# Mutating a nanobody against a bacterial ribosome-associated protein

The starting design is a 119-residue nanobody that sits against strands and loops of a bacterial ribosome-associated protein, using its binding loops (CDRs) and part of its framework.

Target: MKEFILEDREFIELYKILKIAGWASSGGEAKAVIAEGQVLVNGVTETQKRKKIIAGDSVAFKNEIISVHAK

Starting nanobody: EVQLVESGGGVVQPGGSLRLSCAASGFTISSAVMYWYRQAAGIERELIASIYPDGSHIYVDSVKGRFTISRDNSENTMYLQMNSLRAEDTGLYYCAALIFENNQWQAYWGQGTLVTVSS

Computed backbone of the complex, before any changes:
Amino acid sequence: MKEFILEDREFIELYKILKIAGWASSGGEAKAVIAEGQVLVNGVTETQKRKKIIAGDSVAFKNEIISVHAK
Amino acid sequence: EVQLVESGGGVVQPGGSLRLSCAASGFTISSAVMYWYRQAAGIERELIASIYPDGSHIYVDSVKGRFTISRDNSENTMYLQMNSLRAEDTGLYYCAALIFENNQWQAYWGQGTLVTVSS
């Protein structure tokens, strides 16, 4: 399970996680993947491309999962 | 076959306590991300607590200090200890599991156990 550290952010938008993780090569591709229902946030299909992801959330896509942490 | 079965719900007065159980079968709970969700009438389900395979756990602010998530790997069971219950805690409580199967992460849900907090 990969970890993403928020650092100074209170949240990160879902599509940006897909780009940072390398699951999508562009913001447009990331948004399309989310809109198609391919991403789970805390075990629930999420279609809001700009869903605010906070510390404690999990983001899963296919065989990949990221846990999001503060600091 | 993956199954999650919640139990321990009931009617309790404000300030009371309940312990919910989520009995898992068909997978090992220590290998999954486990969640408690709740759903009040007319509202979408909300995440309230998580426990990760490494044992780390997270709570939403509204339940911090009152609820404790835990698991007993030998019983393959997750728990939610709910203390200092309030009327706004009333709802249907679900456990959920995020499991790695067939080369992808898949979510499974229980049927829910009802918690009613009323005077």

Numbering is sequential along each chain, and residues are the nanobody's unless marked as the target's. Y35 in CDR1 and framework residues Y37, L47 and W109 meet the target's N42–V44 loop. Y52 in CDR2 lies along target G56–S58, while W105 in CDR3 covers target A60 and K62–I65.

All structures and outcomes here come from computation, not measurement. Each round mutates the template, the best design so far.

## Round 1: A107L

A107 in CDR3 rests on target G43. What does a larger leucine do here?

Prediction: The variant ranks worse. Its placement on the target is uncertain, so contacts cannot explain why.

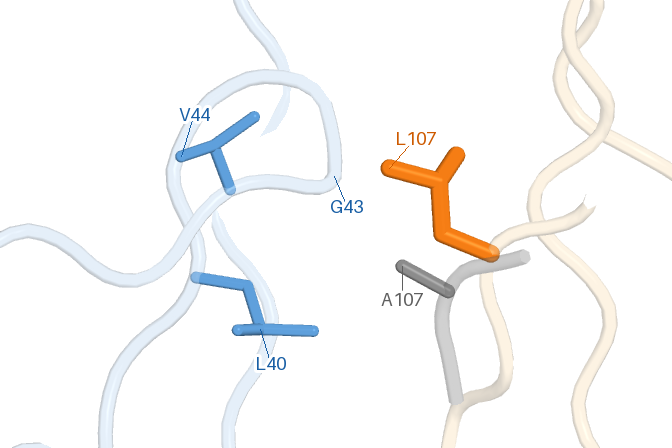
A107L (old side chain gray, new orange) beside target L40, G43 and V44 (blue). Throughout, dashed lines are the polar contacts of just the one model drawn; the description keeps to bonds found in a majority of the models.

## Round 2: V33I and F100L

V33 in CDR1 grazes target M1 and I65, and F100 in CDR3 lies against target N63. How do isoleucine and leucine compare?

Prediction: Computed binding goes up sharply, and this becomes the template. I33 settles against target M1, and L100 keeps target N63. L98 now meets target G43, while N103 touches and hydrogen-bonds to target N63. The hydrophobic side chains may fit more closely, though neither mutation can be credited alone.

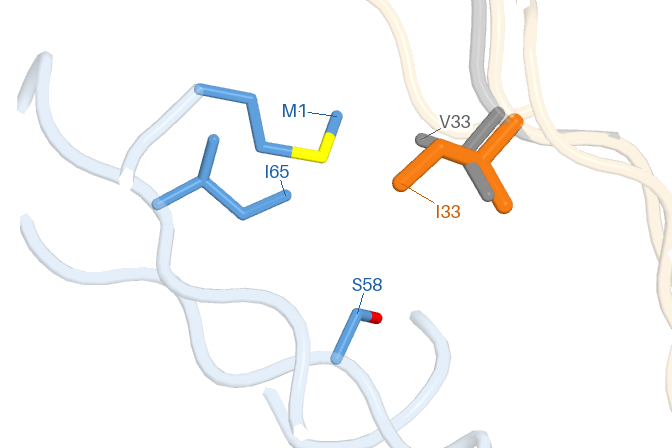
V33I with target M1, S58 and I65.

## Round 3: Y52D and L98P

Y52 contacts target M1 and S67 and hydrogen-bonds to the target's G56 backbone; L98 in CDR3 touches target G43. What happens with aspartate and proline?

Prediction: This is a far poorer predicted binder. P98 still meets target G43, but D52 makes no lasting contact, and W105 loses its hydrogen bond to the target's N63 backbone. Both the missing ring and proline's rigidity could contribute.

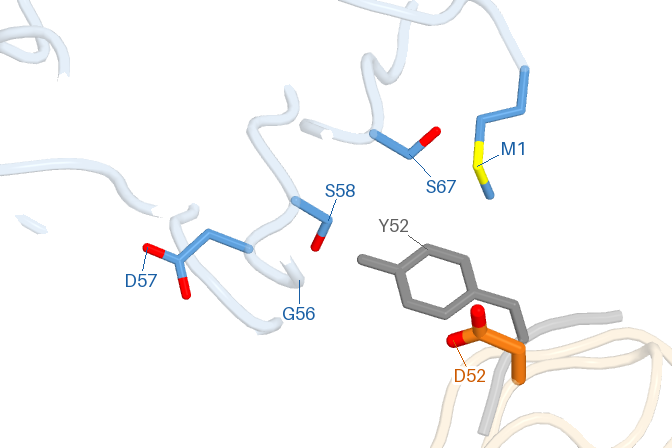
Y52D with target M1, G56 and S67.

## Round 4: N103S

N103 in CDR3 touches and hydrogen-bonds to target N63. How does the shorter serine fare?

Prediction: It underperforms in silico. S103 makes only a backbone-to-backbone hydrogen bond with target N63, suggesting that asparagine's reach is useful.

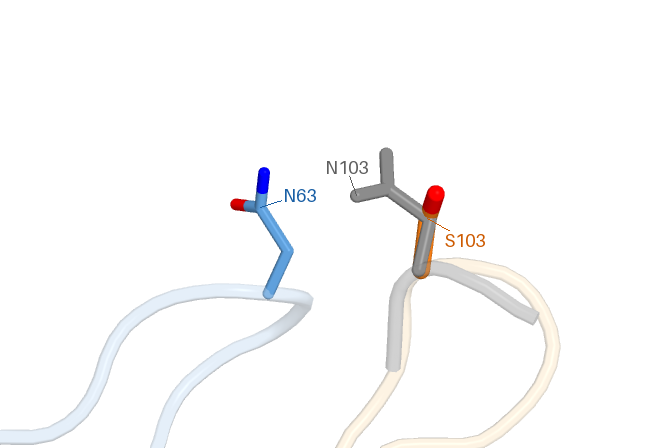
N103S with target N63.

## Round 5: A107L

A107 still rests on target G43. What does leucine do alongside I33 and L100?

Prediction: Computed binding goes down steeply. L107 touches target G43, but N103 loses its hydrogen bond to target N63, perhaps because the added bulk shifts CDR3.

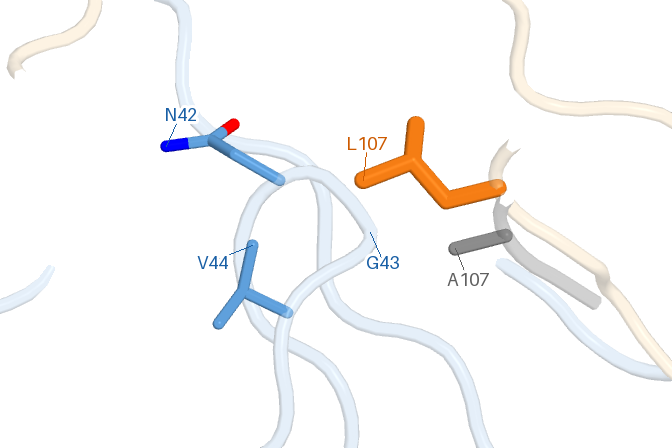
A107L with target N42, G43 and V44.

## Round 6: L98S and N103Y

L98 meets target G43, and N103 hydrogen-bonds to target N63. What follows from a small polar serine and a large aromatic tyrosine?

Prediction: The pair ranks far worse and has no reliable bound arrangement. Lost hydrophobic packing or the lost amide could be responsible.

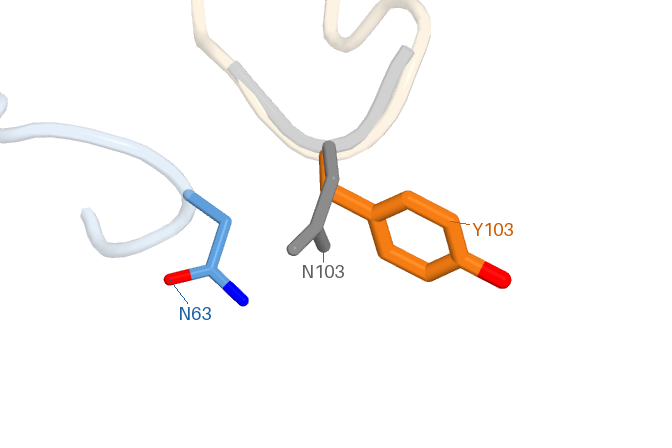
N103Y with target N63.

## Round 7: Y35E

Y35 lies against target N42 and hydrogen-bonds to target S58. How does glutamate suit this spot?

Prediction: The variant is expected to be a much weaker binder and cannot be placed with confidence. A flexible, charged side chain is probably costly to bury where the ring sits.

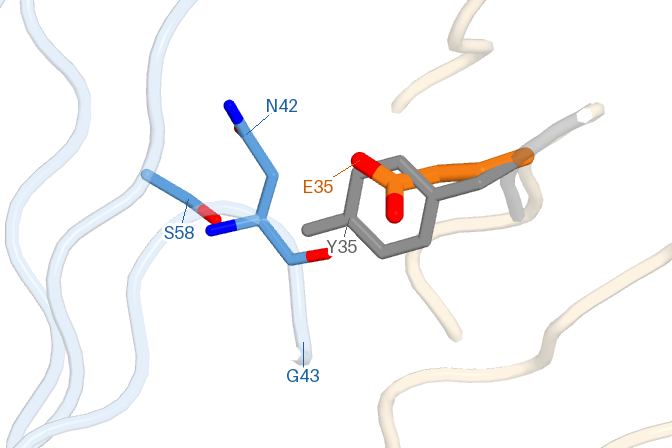
Y35E, overlaid on the template's pose, with target N42, G43 and S58.

## Round 8: Y52Q and W105S

Y52 contacts target M1, G56 and S67. W105 spreads over target A60 and N63–I65, with hydrogen bonds along the target's K62–E64 backbone. What do smaller polar residues do?

Prediction: Computed binding goes far down, leaving no dependable pose. Removing so much aromatic surface is the likely cause, though the mutations' shares are unknown.

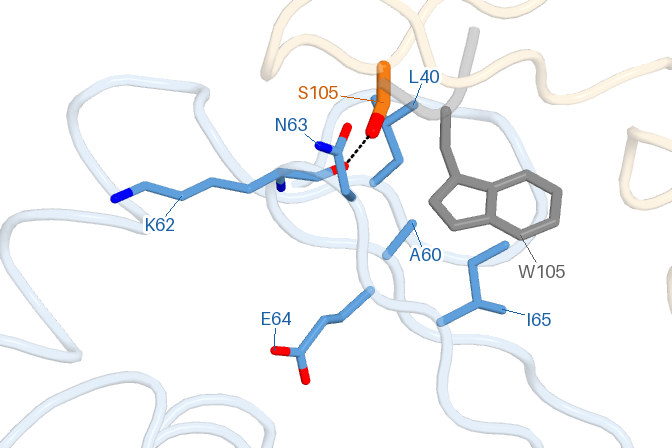
W105S with target A60 and K62–I65.

## Round 9: L98T

L98 sits against target G43. How does the shorter, more polar threonine compare?

Prediction: It ranks worse. T98 only brushes target N42, G43 and I65. Although I33 gains target I65, hydrogen bonds from N103 to target N63 and from W105 to the target's E64 backbone disappear. A longer hydrophobic side chain may support CDR3 better.

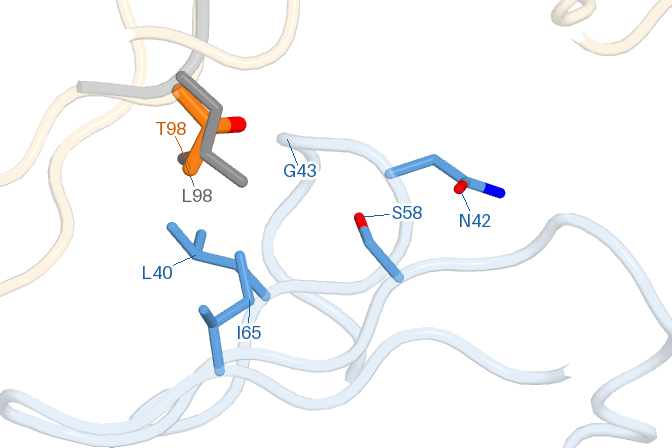
L98T with target N42, G43 and I65.

## Round 10: A32V

A32 in CDR1 has no consistent contact with the target. What is the effect of valine?

Prediction: This is a better predicted binder and becomes the template. V32 also makes no consistent contact, while L98 trades target G43 for target I65. The effect may be indirect, through loop shape, but the contacts do not settle it.

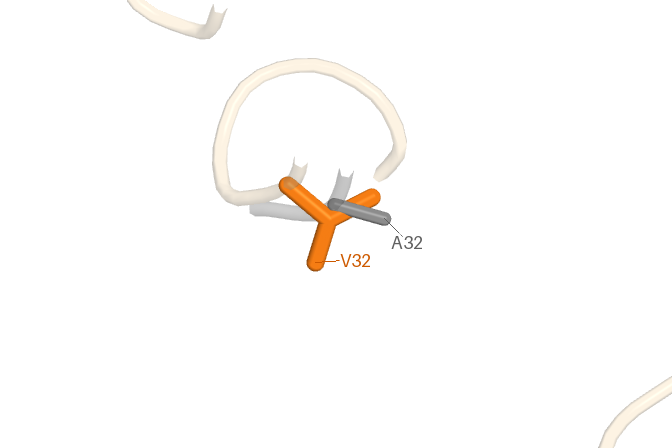
A32V, with no target residue close enough to draw.

## Round 11: I33R and L100N

I33 leans on target M1, and L100 on target N63. How do charged arginine and polar asparagine fare?

Prediction: They underperform badly in silico, and the bound position is unresolved. One or both sites probably prefer a hydrophobic side chain.

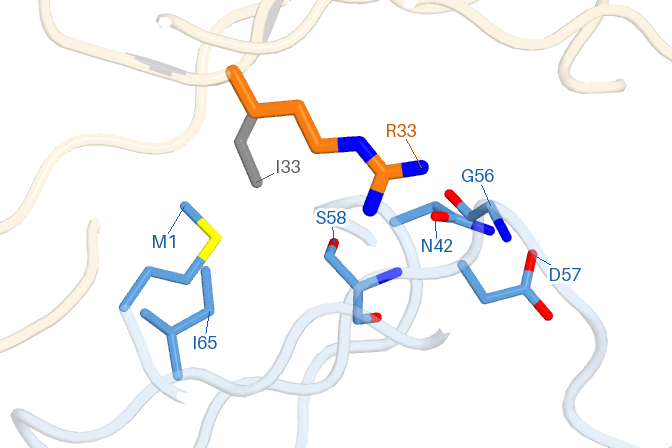
I33R, overlaid on the template's pose, with target M1, S58 and I65.

## Round 12: A107L

A107 remains against target G43. What does leucine do with V32 present?

Prediction: The variant is a poorer predicted binder. L107 keeps target G43, L98 regains it, and Y52 adds packing against target G56. However, N103 again loses its hydrogen bond to target N63, consistent with bulk disturbing CDR3.

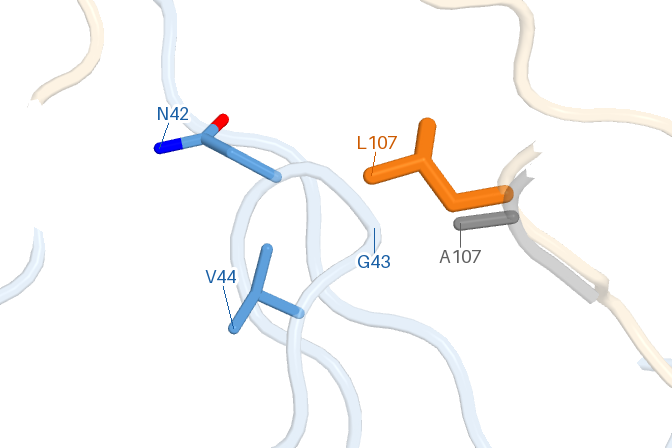
A107L with target N42, G43 and V44.

## Round 13: Y52H and A107Q

Y52 contacts target M1 and S67 and hydrogen-bonds to the backbone of target G56 and D57; A107 touches target G43. What do histidine and glutamine bring?

Prediction: The design ranks far worse, with no trustworthy pose. Histidine may lack tyrosine's reach, and glutamine may crowd the target loop, but the effects are not separated.

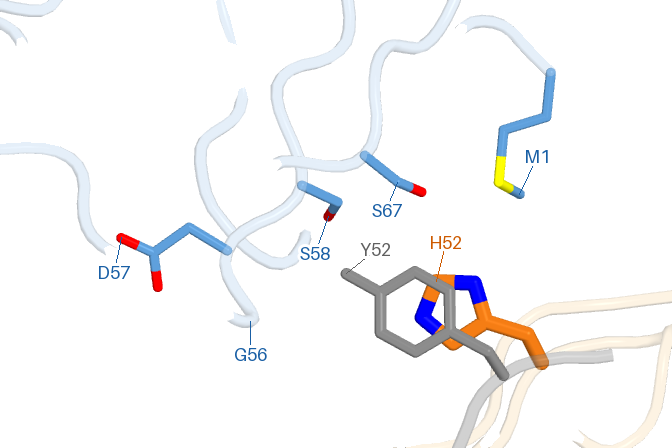
Y52H with target M1, G56, D57 and S67.

## Round 14: I58Y

I58 in CDR2 touches target G56. How does tyrosine compare?

Prediction: Computed binding goes up, and Y58 joins the template. It covers target A55, G56 and H69 and hydrogen-bonds to that histidine, while Y52 adds packing against target G56. The hydroxyl-tipped ring appears to extend the interface.

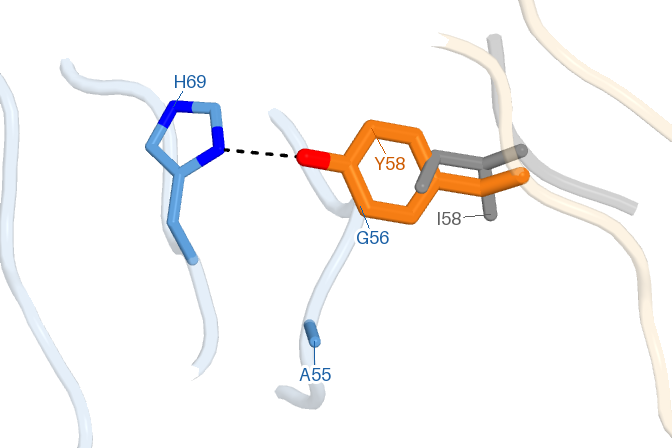
I58Y with target A55, G56 and H69.

## Round 15: Y58Q and Q104W

Y58 covers target A55, G56 and H69, while Q104 in CDR3 skims target K62. What happens with glutamine and tryptophan, respectively?

Prediction: The variant is expected to be a weaker binder. W104 lies against target K62, but Q58 keeps only target G56. Y52's packing with target G56 and N103's hydrogen bond to target N63 also go. These losses seem to outweigh the gain.

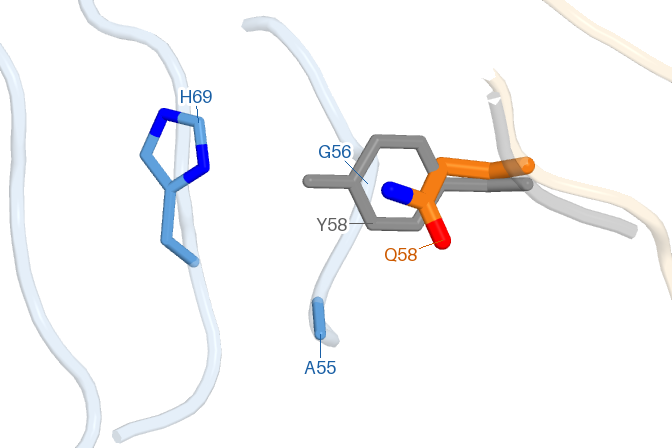
Y58Q with target A55, G56 and H69.

## Round 16: Y35L

Y35 touches target N42 and hydrogen-bonds to target S58. How does leucine fare?

Prediction: It ranks worse. L35 keeps target N42 and L98 gains target G43, but the hydrogen bond to target S58 is gone. Hydrophobic contact alone apparently cannot replace tyrosine's ring and hydroxyl.

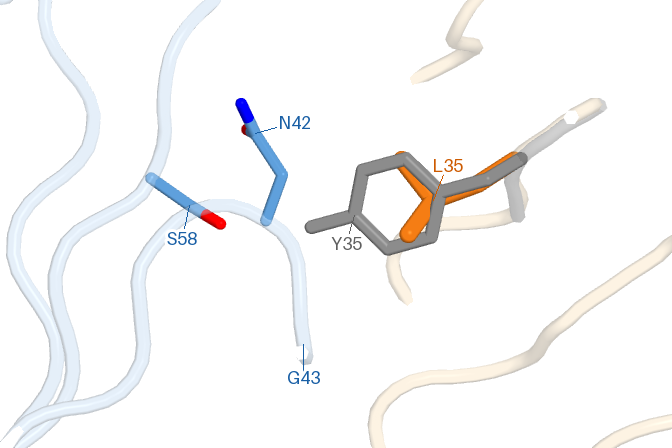
Y35L with target N42, G43 and S58.

## Round 17: Y58N

Y58 spans target A55, G56 and H69, hydrogen-bonding to the last. What does asparagine do?

Prediction: Computed binding goes down. N58 touches only target G56, and Y52 loses its packing there. Like isoleucine and glutamine, asparagine seems too short to reach target H69.

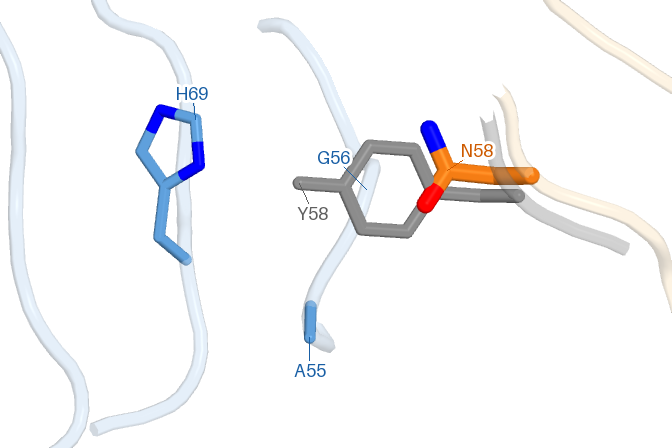
Y58N with target A55, G56 and H69.

## Round 18: I33A

I33 rests against target M1. What is the effect of alanine?

Prediction: This is a far poorer predicted binder. A33 hardly reaches target M1. New hydrogen bonds from S50 and Y52 to the backbone of target G56 and S58, respectively, do not compensate, suggesting that hydrophobic bulk beside the methionine matters greatly.

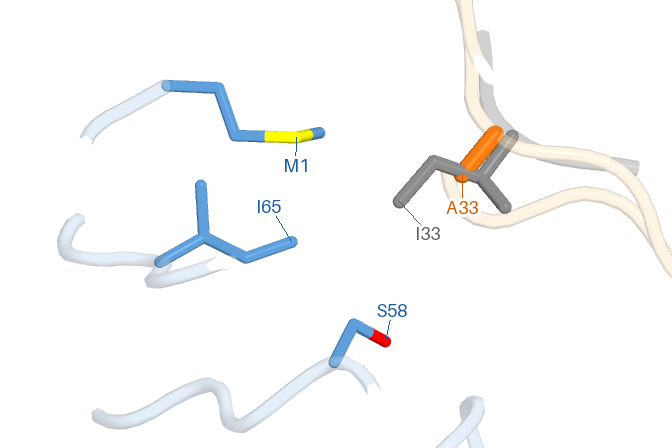
I33A with target M1, S58 and I65.

## Round 19: L98M

L98 lies against target I65. How does the more flexible methionine compare?

Prediction: It ranks about the same, and the template keeps leucine. M98 meets target G43 instead. P53 gains target M1 and Q104 gains target K62, while W105 loses its hydrogen bond to the target's E64 backbone. Similar size and hydrophobicity may explain the tolerance.

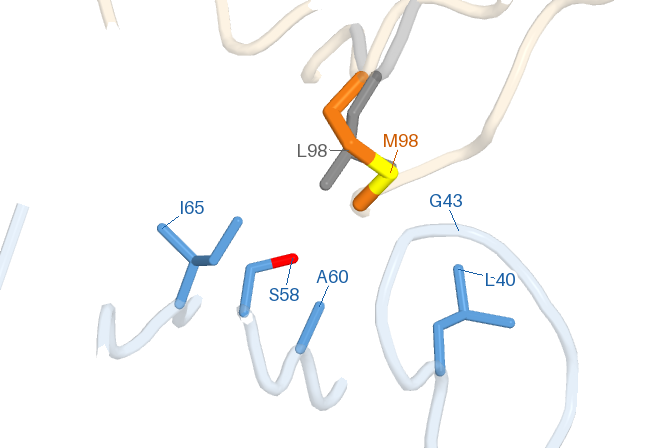
L98M with target L40, G43 and I65.

## The design with A32V, V33I, I58Y and F100L

The best design overall comes from round 14. It ranks far better than the start, and its interface is predicted with confidence.

Final nanobody: EVQLVESGGGVVQPGGSLRLSCAASGFTISSVIMYWYRQAAGIERELIASIYPDGSHYYVDSVKGRFTISRDNSENTMYLQMNSLRAEDTGLYYCAALILENNQWQAYWGQGTLVTVSS

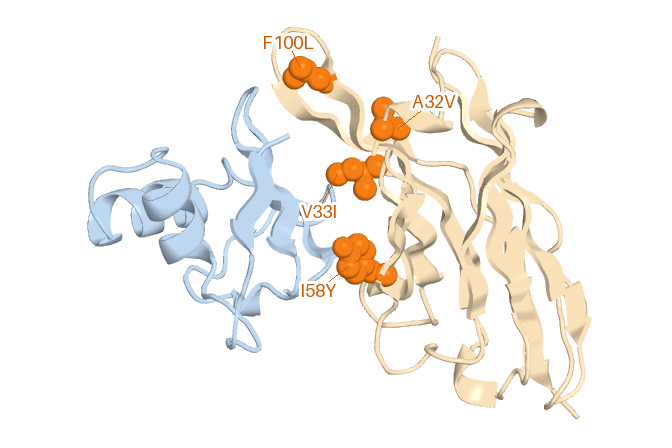
The final complex, with the target pale blue, the nanobody pale orange and mutated side chains as orange spheres.

## What this target wants

The predictions favor aromatic residues that both pack and hydrogen-bond: Y35 at target N42 and S58, Y52 along target G56 and D57, and Y58 reaching target H69. W105 spans target K62–I65, although it and Y52 are mutated only in pairs. Framework residues Y37, L47 and W109 contact the target's N42–V44 loop but are untested.

They also favor medium-sized hydrophobic side chains: isoleucine at 33 against target M1, and leucine or methionine at 98. Target N63 is met by L100 and by hydrogen-bonding N103. Valine at 32 seems to help indirectly, and position 107 does best as a small alanine against target G43.

For predicted binding, avoid enlarging 107, shortening 33, 98 or 103, and replacing the interface tyrosines with smaller or charged residues.